# Antibody Fv design against a DUF6966 domain-containing protein

The target is a DUF6966 domain-containing protein from Alteromonadales.

Target sequence: MFDDMLSEMIELLKKSGNEHWTNWFQIAYDFNQSGKASESYRKVLGAYGGMGSFNDVFWNLPETEFARLEYLKGEIWNYAKANV

Starting Fv, numbered sequentially along each chain: VH: EVQLVESGPALVKPTQTLTLTCSFSGFSLSTSGVGLSWIRQPPGKALEWLALIYYFGGSDYITYSSSLKTRLTISKDTSKSQVVLTMTNMDPVDTATYYCARTGGDWYFSGSPFDLWGRGTLVTVSS VL: QPVLTQPPSASGTPGQRVTISCSGSSSLIRKSYISWYQQVPGTAPKLLIYGNSRRPSGVPDRFSGSKSATSASLAISGLQSEDEADYYCAAVDRSGDYRYVFGGGTKLTVL

Here is the predicted structure of the unmutated complex.
């Protein structure tokens, strides 16, 4: 589900050492856990936007975890876009 | 339908300034994360990226090829749905097909690829 | 100026798997996303692979991409005659300026 995907992506972001995007998605997760689903979806979508955004950040992760993060980025976007 | 069309002179004399226009439709350059680049290709040679303009967070951003930046200016006119490239002091080695290409938006999430290309316009620089 | 190096040519027969390499400095490859473009002679390039390994809609799954520390690779399985084209890798420098560099291109011949 969405909150499980968020939680897993946050752990990968922590492992990559990027505090900015880790904190960004933690706020989205906290919205979801507080019953504020629309705010969670909007916070998530605000990270994505092509140039200048979360889309273009490189993560220093092993290849398997990098591929998993790429997958979660896509699935989380798709879910938030469909439910916002 | 989403389209990009390049226009400009087919022939330019050495030392003249080239002005190319990319007319686009079906998307907006006021959408955050959307950009447009110019790329050229001399006959039989490789693609060479020239310039980018993109919109993010309420502002426009511009980057140029390091080797050509003193000769290039990119701008946009959102009221006309156009992006303009000027290149000063043209030389026969600048003979190429010039493409405009789009990147960004919510269609692609990683790496800001050139997801849509114009057909290109051939510019010949000859004395 | 960063450089991406591709073999100038590659070949295969229908049904075979062909790989095309794209190499550069470790700092360039590591910090970049790689995309691949197909260019049929006389036409504009077409996006084939983005984000190192992702396919846009409409690109057959016999095209795949991968990346390592100093190189990226395009693989074409089940080679078909219509795959005869020029192939370009590109890297985008993500150090804040969005600078792009293209490889020199690979002419793929289908025998």
């Amino acid at each position: 589900m969405f909150d499980d995907m968020l939680s897993e992506m946050i752990e990968l972001l922590k492992k990559s050492g990027n505090e900015h995007w880790t904190n960004w998605f933690q706020i989205a997760y906290d919205f979801n856990q507080s019953g504020k689903a629309s705010e969670s979806y909007r916070k998530v979508l605000g990270a994505y936007g092509g140039m200048g955004s979360f889309n273009d950040v490189f993560w220093n992760l092993p290849e398997t975890e990098f591929a998993r993060l790429e997958y979660l980025k896509g699935e989380i976007w798709n879910y938030a876009k469909a439910n916002v | 339908e989403v389209q990009l069309v390049e226009s400009g002179p087919a022939l330019v004399k050495p030392t003249q300034t080239l002005t190319l226009t990319c007319s686009f439709s079906g998307f907006s350059l006021s959408t955050s994360g959307v950009g447009l680049s110019w790329i050229r290709q001399p006959p039989g040679k490789a693609l060479e990226w020239l310039a980018l303009i993109y919109y993010f967070g309420g502002s426009d951003y511009i980057t140029y090829s390091s080797s050509l930046k003193t000769r290039l200016t990119i701008s946009k006119d959102t009221s006309k749905s156009q992006v303009v490239l000027t290149m000063t002091n043209m030389d026969p080695v600048d003979t190429a097909t010039y493409y405009c290409a789009r990147t960004g938006g919510d269609w692609y999430f990683s790496g800001s690829p050139f997801d849509l290309w114009g057909r290109g316009t051939l510019v010949t620089v000859s004395s | 100026q960063p450089v991406l190096t591709q073999p100038p040519s590659a070949s295969g027969t229908p049904g075979q798997r062909v790989t095309i390499s794209c190499s550069g400095s470790s700092s360039l490859i590591r910090k970049s996303y790689i995309s691949w473009y197909q260019q049929v002679p006389g036409t504009a390039p077409k996006l084939l692979i983005y984000g190192n390994s992702r396919r846009p809609s409409g690109v057959p799954d016999r095209f795949s991409g991968s990346k390592s520390a100093t190189s990226a690779s395009l693989a074409i399985s089940g080679l078909q005659s219509e795959d005869e084209a020029d192939y370009y890798c590109a890297a985008v420098d993500r150090s804040g300026d969005y600078r792009y560099v293209f490889g020199g291109g690979t002419k793929l011949t289908v025998l």

All structures and binding effects here are predicted, not measured, and may be mistaken.

## 1. Light-chain position 98

Substituting Y to F at light-chain position 98 is expected to lower affinity for the target. Y98, in CDR-L3, packs against target M51 and D56 and hydrogen bonds to D56 and the G52 backbone. The mutant cannot be placed confidently on the target. F keeps the ring but lacks the hydroxyl, so the lost hydrogen bonding is the likely cost.

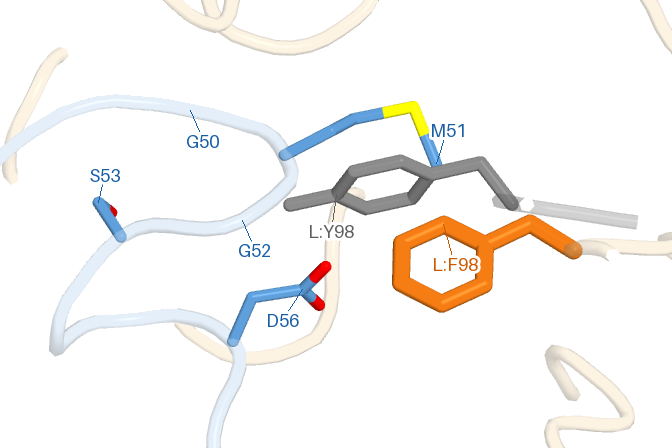
Light-chain Y to F at position 98 near target M51, G52 and D56, with the old side chain gray, the new one orange and target residues blue. These views use one predicted model apiece and draw its polar contacts as dashes; the description keeps to bonds found in a majority of the models.

## 2. Heavy-chain positions 109 and 110

In this binder, F to M at heavy-chain position 109 plus S to T at position 110 makes little difference to predicted binding. In CDR-H3, F109 only grazes target N55 and D56, and M109 grazes N55. S110 hydrogen bonds to target E70, whereas T110 just brushes N55, D56 and K73. That bond appears dispensable, but neither substitution is kept.

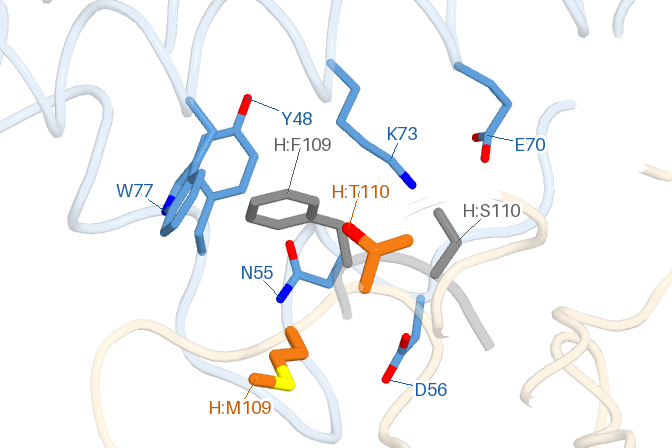
Heavy-chain F to M at 109 and S to T at 110, near target N55, D56, E70 and K73.

## 3. Heavy-chain position 52

Carrying L to F at heavy-chain position 52, the binder is predicted to bind worse than the working design. L52, in CDR-H2, rests against target M51, and the mutant has no reliable pose. F is also hydrophobic, but its larger, rigid ring may crowd the methionine.

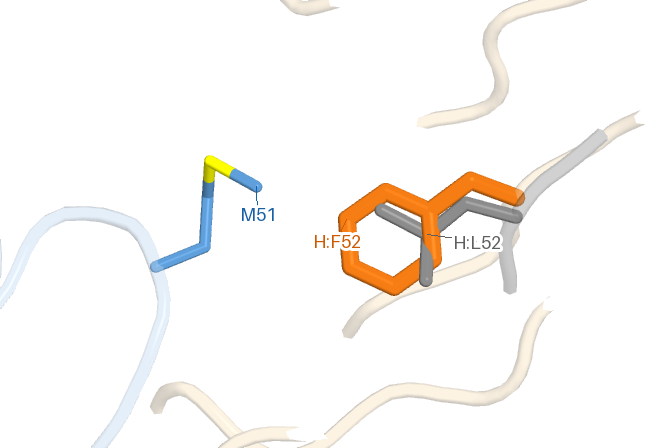
Heavy-chain L to F at position 52, beside target M51.

## 4. Heavy-chain positions 56 and 110

Substituting F to P at heavy-chain position 56 and S to Y at position 110 is expected to lower affinity. F56 lies against target G52 and S53, and S110 bonds to E70, but the mutant's contacts are uncertain. Proline could distort CDR-H2, or tyrosine could fit poorly in CDR-H3; the pair does not separate these effects.

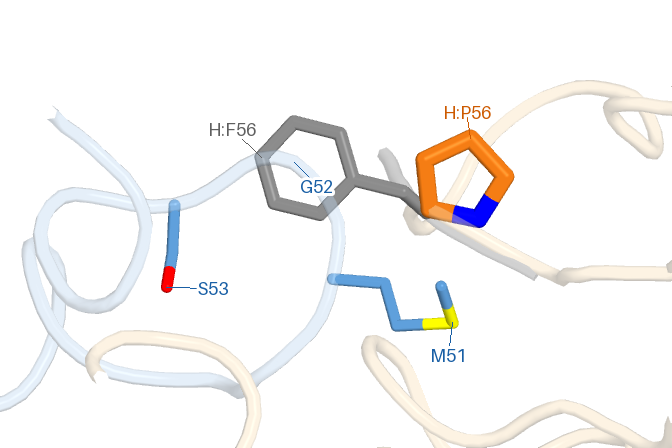
Heavy-chain F to P at position 56, overlaid on the earlier pose near target M51, G52 and S53.

## 5. Heavy-chain position 54

In this binder, Y to R at heavy-chain position 54 reduces predicted binding. Y54 is another CDR-H2 residue packed against target M51, and the mutant does not settle into a clear pose. Aromatic rings pair well with methionine, and a flexible, charged arginine is probably a poor replacement.

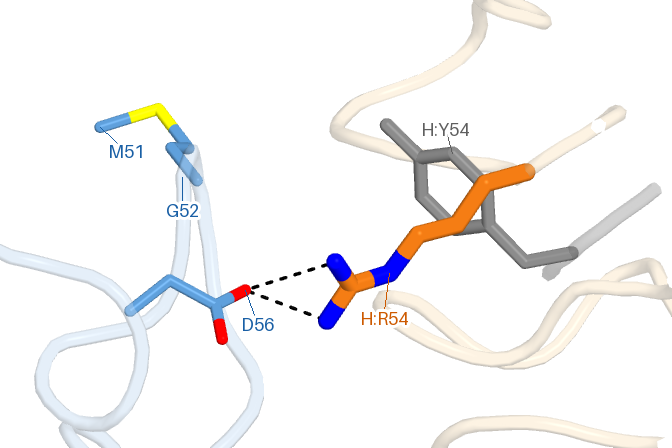
Heavy-chain Y to R at position 54, near target M51, G52 and D56.

## 6. Heavy-chain position 54 and light-chain position 94

Carrying Y to M at heavy-chain position 54 and R to F at light-chain position 94, the binder is modelled to bind worse than the working design. The pair removes the ring on target M51 and the CDR-L3 arginine that hydrogen bonds to the target D56 backbone. With no dependable pose, either loss could be responsible.

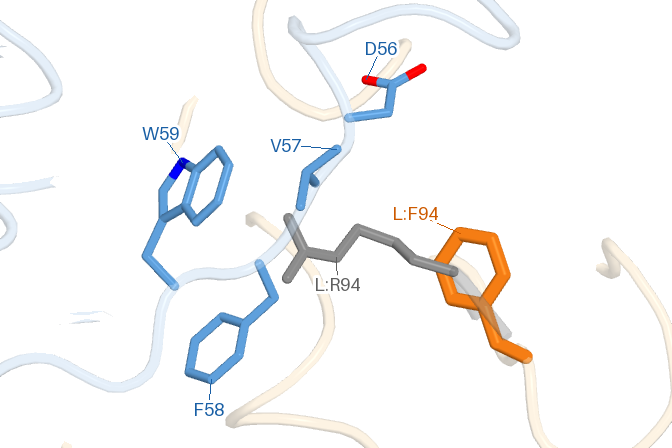
Light-chain R to F at position 94, overlaid on the earlier pose near target D56, V57, F58 and W59.

## 7. Heavy-chain position 56

Substituting F to D at heavy-chain position 56 is expected to leave affinity roughly intact. A small acid replaces the ring covering target G52 and S53. The mutant's placement is uncertain, so contacts cannot explain this tolerance. The working design keeps F56.

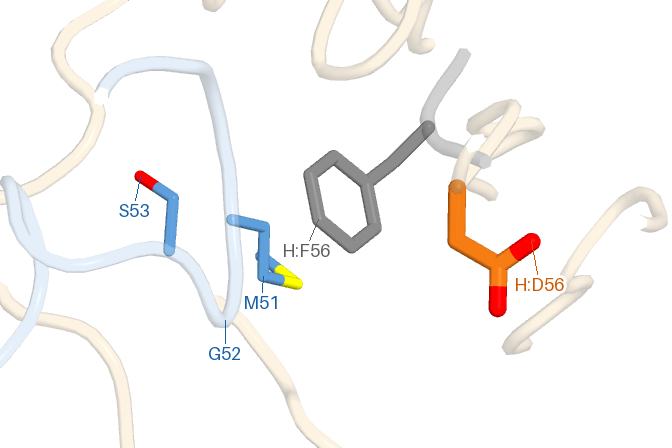
Heavy-chain F to D at position 56, near target M51, G52 and S53.

## 8. Heavy-chain position 52

In this binder, L to M at heavy-chain position 52 reduces predicted binding. No trustworthy pose shows whether M52 keeps the leucine's contact with target M51. Since F also fares worse, the site seems to need leucine's compact, branched shape as well as its hydrophobicity.

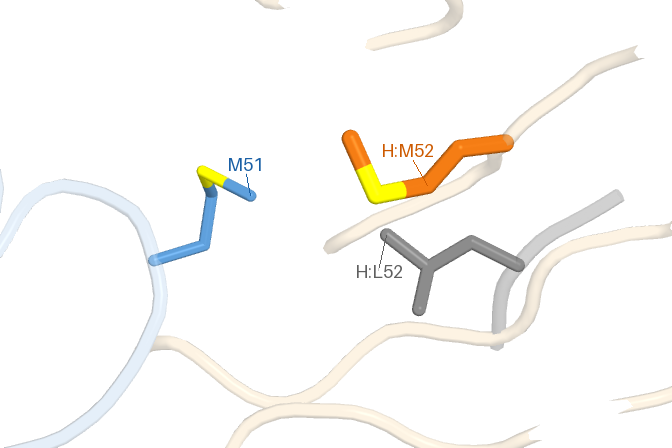
Heavy-chain L to M at position 52, beside target M51.

## 9. Heavy-chain positions 54 and 104

Carrying Y to Q at heavy-chain position 54 and G to Y at position 104, the binder is predicted to bind worse than the working design. Q removes the ring from target M51, while Y adds bulk where G104 of CDR-H3 skims G50 and M51. The pose is unresolved, and lost packing or crowding could each account for the drop.

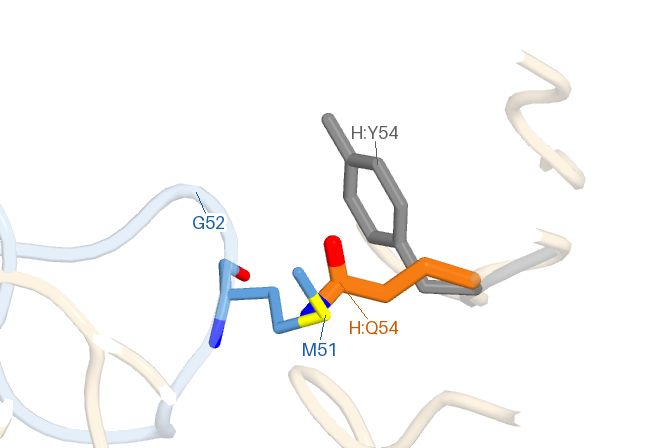
Heavy-chain Y to Q at position 54, overlaid on the earlier pose near target M51 and G52.

## 10. Heavy-chain position 110 and light-chain position 94

Substituting S to E at heavy-chain position 110 and R to Y at light-chain position 94 is expected to lower affinity. The original residues hydrogen bond to target E70 and the D56 backbone, respectively, and the mutant has no reliable placement. Adding an acid and removing a base near these acidic residues may be unfavorable, though neither effect is isolated.

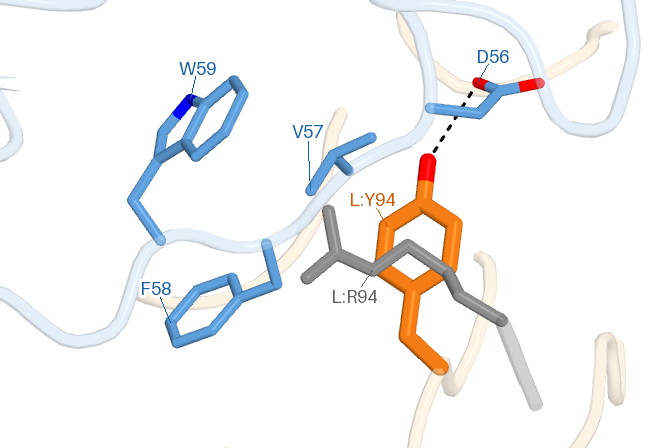
Light-chain R to Y at position 94, near target D56, V57, F58 and W59.

## 11. Heavy-chain position 110

In this binder, S to F at heavy-chain position 110 boosts predicted binding. The serine's bond to target E70 gives way to a ring packed against loop residues Y48 and N55 and helix residues K73 and G74. Glycine's lack of a side chain plausibly leaves room for the ring. The similar Y110 appears only alongside P56, so that mutant says little about rings here.

Nearby, light-chain Y33 gains hydrogen bonds to target K73 and the N55 backbone, and light-chain R94 gains a salt bridge with E70. R94 and heavy-chain S112 lose backbone-mediated bonds with target D56. This mutant becomes the working design.

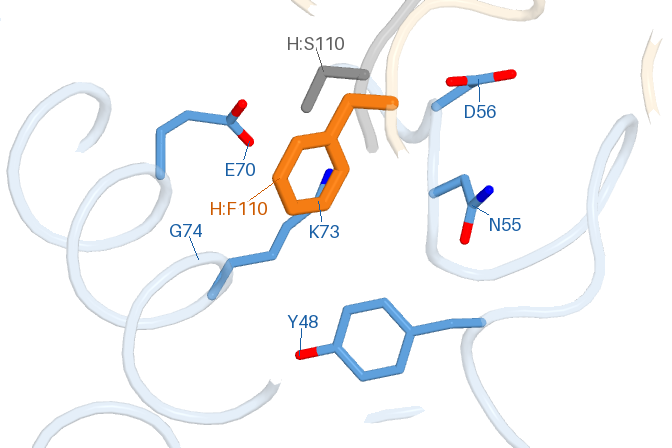
Heavy-chain S to F at position 110, among target Y48, N55, E70, K73 and G74.

## 12. Heavy-chain position 54

Carrying Y to L at heavy-chain position 54, the binder is predicted to bind far worse than the working design. The mutant has no convincing pose. Leucine is hydrophobic but lacks the reach and flat face that tyrosine offers target M51. Together with the R, M and Q mutants, this suggests the ring matters.

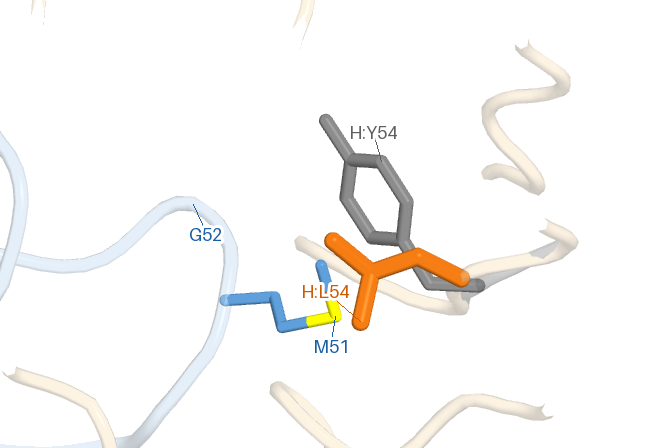
Heavy-chain Y to L at position 54, overlaid on the earlier pose near target M51 and G52.

## 13. Heavy-chain position 109

Substituting F to Y at heavy-chain position 109 is expected to leave affinity about the same. In the working design, F109 packs on target W77 and bonds through its backbone to N55; Y109 only grazes N55. Heavy-chain G111 loses its bond to target D56, and light-chain Y33 its bond to N55. Light-chain K31 now packs on target F66, and light-chain R94 bonds to the N55 backbone, which may compensate. F109 stays.

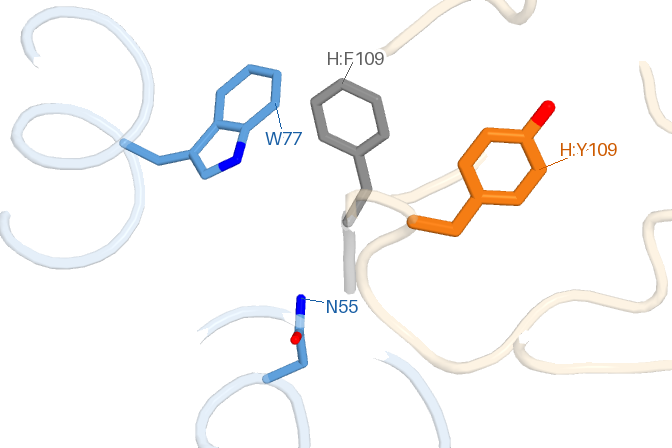
Heavy-chain F to Y at position 109, near target N55 and W77.

## 14. Heavy-chain position 108 and light-chain position 54

In this binder, Y to R at heavy-chain position 108 plus R to G at light-chain position 54 reduces predicted binding. Position 108 trades a glancing contact with target N55 for one with W77. In CDR-L2, glycine cannot make the arginine's hydrogen bond to target N78.

Heavy-chain F109 also loses its hold on target N55 and W77, and G111 its bond to D56. New packing of heavy-chain W107 on target Y48 and light-chain Y33 on E70 apparently falls short. Either substitution could drive the decline.

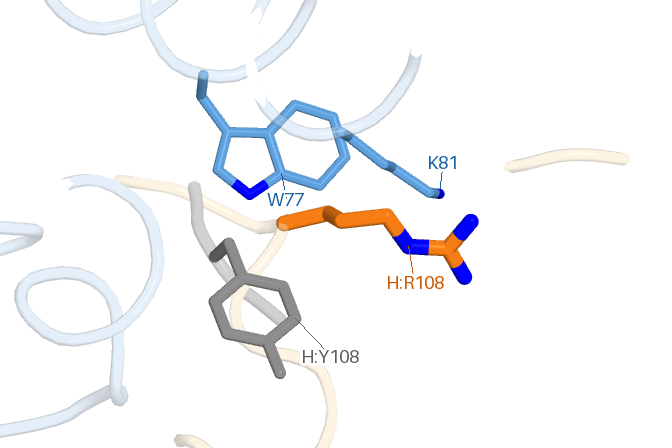
Heavy-chain Y to R at position 108 near target W77 and K81, with the old binder overlaid on the new pose.

## 15. Heavy-chain position 109

Carrying F to P at heavy-chain position 109, the binder is predicted to bind better than the working design. P109 keeps the packing on target W77 and adds Y48, although backbone-mediated bonds to N55 from this position and light-chain Y33 drop out. Proline stacks well against aromatic rings and may also stiffen CDR-H3, which M and Y would not do. The working design takes on P109.

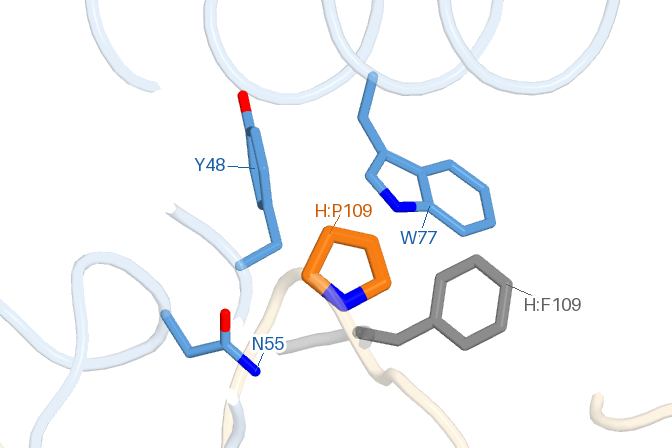
Heavy-chain F to P at position 109, near target Y48, N55 and W77.

## 16. Heavy-chain positions 106 and 107

Substituting D to S at heavy-chain position 106 and W to D at position 107 is expected to raise affinity. Neither original CDR-H3 residue touches the target consistently. S106 now packs against target G49, while D107 still makes no lasting contact. A small, neutral residue may approach this glycine-rich loop more easily, but the gain belongs to the pair. Both substitutions are carried forward.

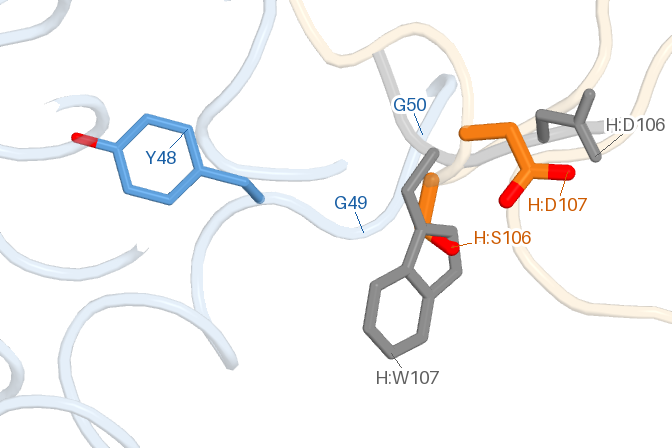
Heavy-chain D to S at 106 and W to D at 107 near target Y48, G49 and G50, with the old binder overlaid on the new pose.

## 17. Light-chain position 56

In this binder, P to A at light-chain position 56 does not appreciably alter predicted binding. Neither residue at this CDR-L2 position stays in contact with the target, which fits the neutral result. P56 is retained.

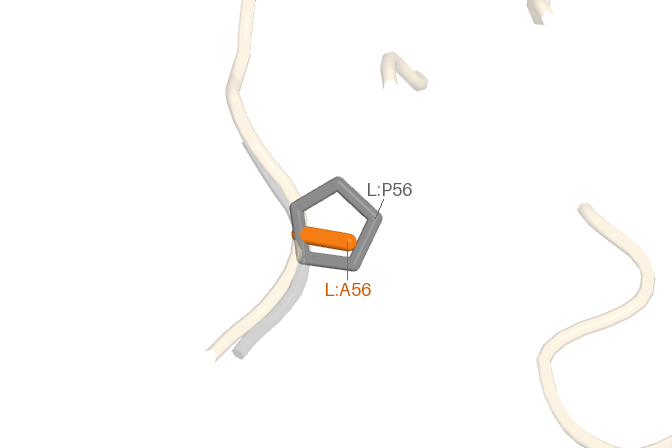
Light-chain P to A at position 56, with no target residue close enough to show.

## 18. Heavy-chain position 56

Carrying F to M at heavy-chain position 56, the binder is modelled to bind worse than the working design. M56 still packs on target G52 and S53, but other contacts shift. Heavy-chain Y108 and G111 gain backbone bonds to target N55, while G111 loses its bond to D56. Light-chain R94 loses its salt bridge with target E70 and its bond to the V57 backbone. These distant losses may explain the drop better than the missing ring, since D is tolerated here in the starting design.

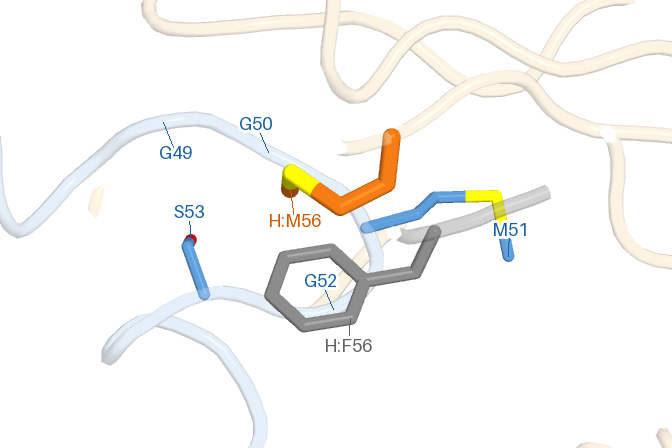
Heavy-chain F to M at position 56, near target M51, G52 and S53.

## The final design

The best design is mutant 16, with heavy-chain S106, D107, P109 and F110 and an unchanged light chain. It is predicted to bind far better than the starting Fv, and its modelled interface is moderately confident.

Final sequence: VH: EVQLVESGPALVKPTQTLTLTCSFSGFSLSTSGVGLSWIRQPPGKALEWLALIYYFGGSDYITYSSSLKTRLTISKDTSKSQVVLTMTNMDPVDTATYYCARTGGSDYPFGSPFDLWGRGTLVTVSS VL: QPVLTQPPSASGTPGQRVTISCSGSSSLIRKSYISWYQQVPGTAPKLLIYGNSRRPSGVPDRFSGSKSATSASLAISGLQSEDEADYYCAAVDRSGDYRYVFGGGTKLTVL

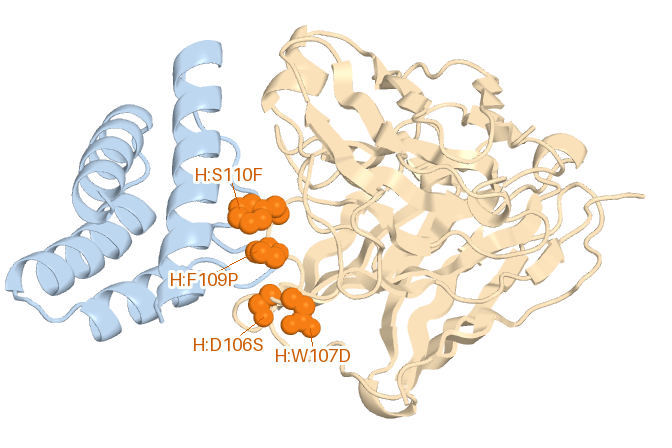
The final complex, with the target pale blue, the binder pale orange and side chains that differ from the start as orange spheres.

## What this target wants from a binder

The predictions favor enclosing target M51 with heavy-chain L52, Y54, T103 and S112 and light-chain Y98, while heavy-chain G33 bonds to its backbone. They favor branched leucine at heavy-chain 52, an aromatic ring at heavy-chain 54, and the tyrosine hydroxyl at light-chain 98 for bonding near target G52 and D56.

The predicted gains come from CDR-H3. F110 and P109 supply compact, nonpolar rings for the patch formed by target Y48, K73, G74 and W77. S106, beside target G49, is favored as a pair with D107.

The light chain adds polar contacts in the final model: R94 with target E70 and the D56 and V57 backbone, Y33 with E70 and K73, R54 with N78, and R30 with E63. Keeping R94 and R54 is prudent, although they are replaced only in paired substitutions.

The predictions disfavor F or M at heavy-chain 52, nonaromatic residues at heavy-chain 54, M at heavy-chain 56 and F at light-chain 98. Even conservative substitutions around target M51 tend to weaken modelled binding.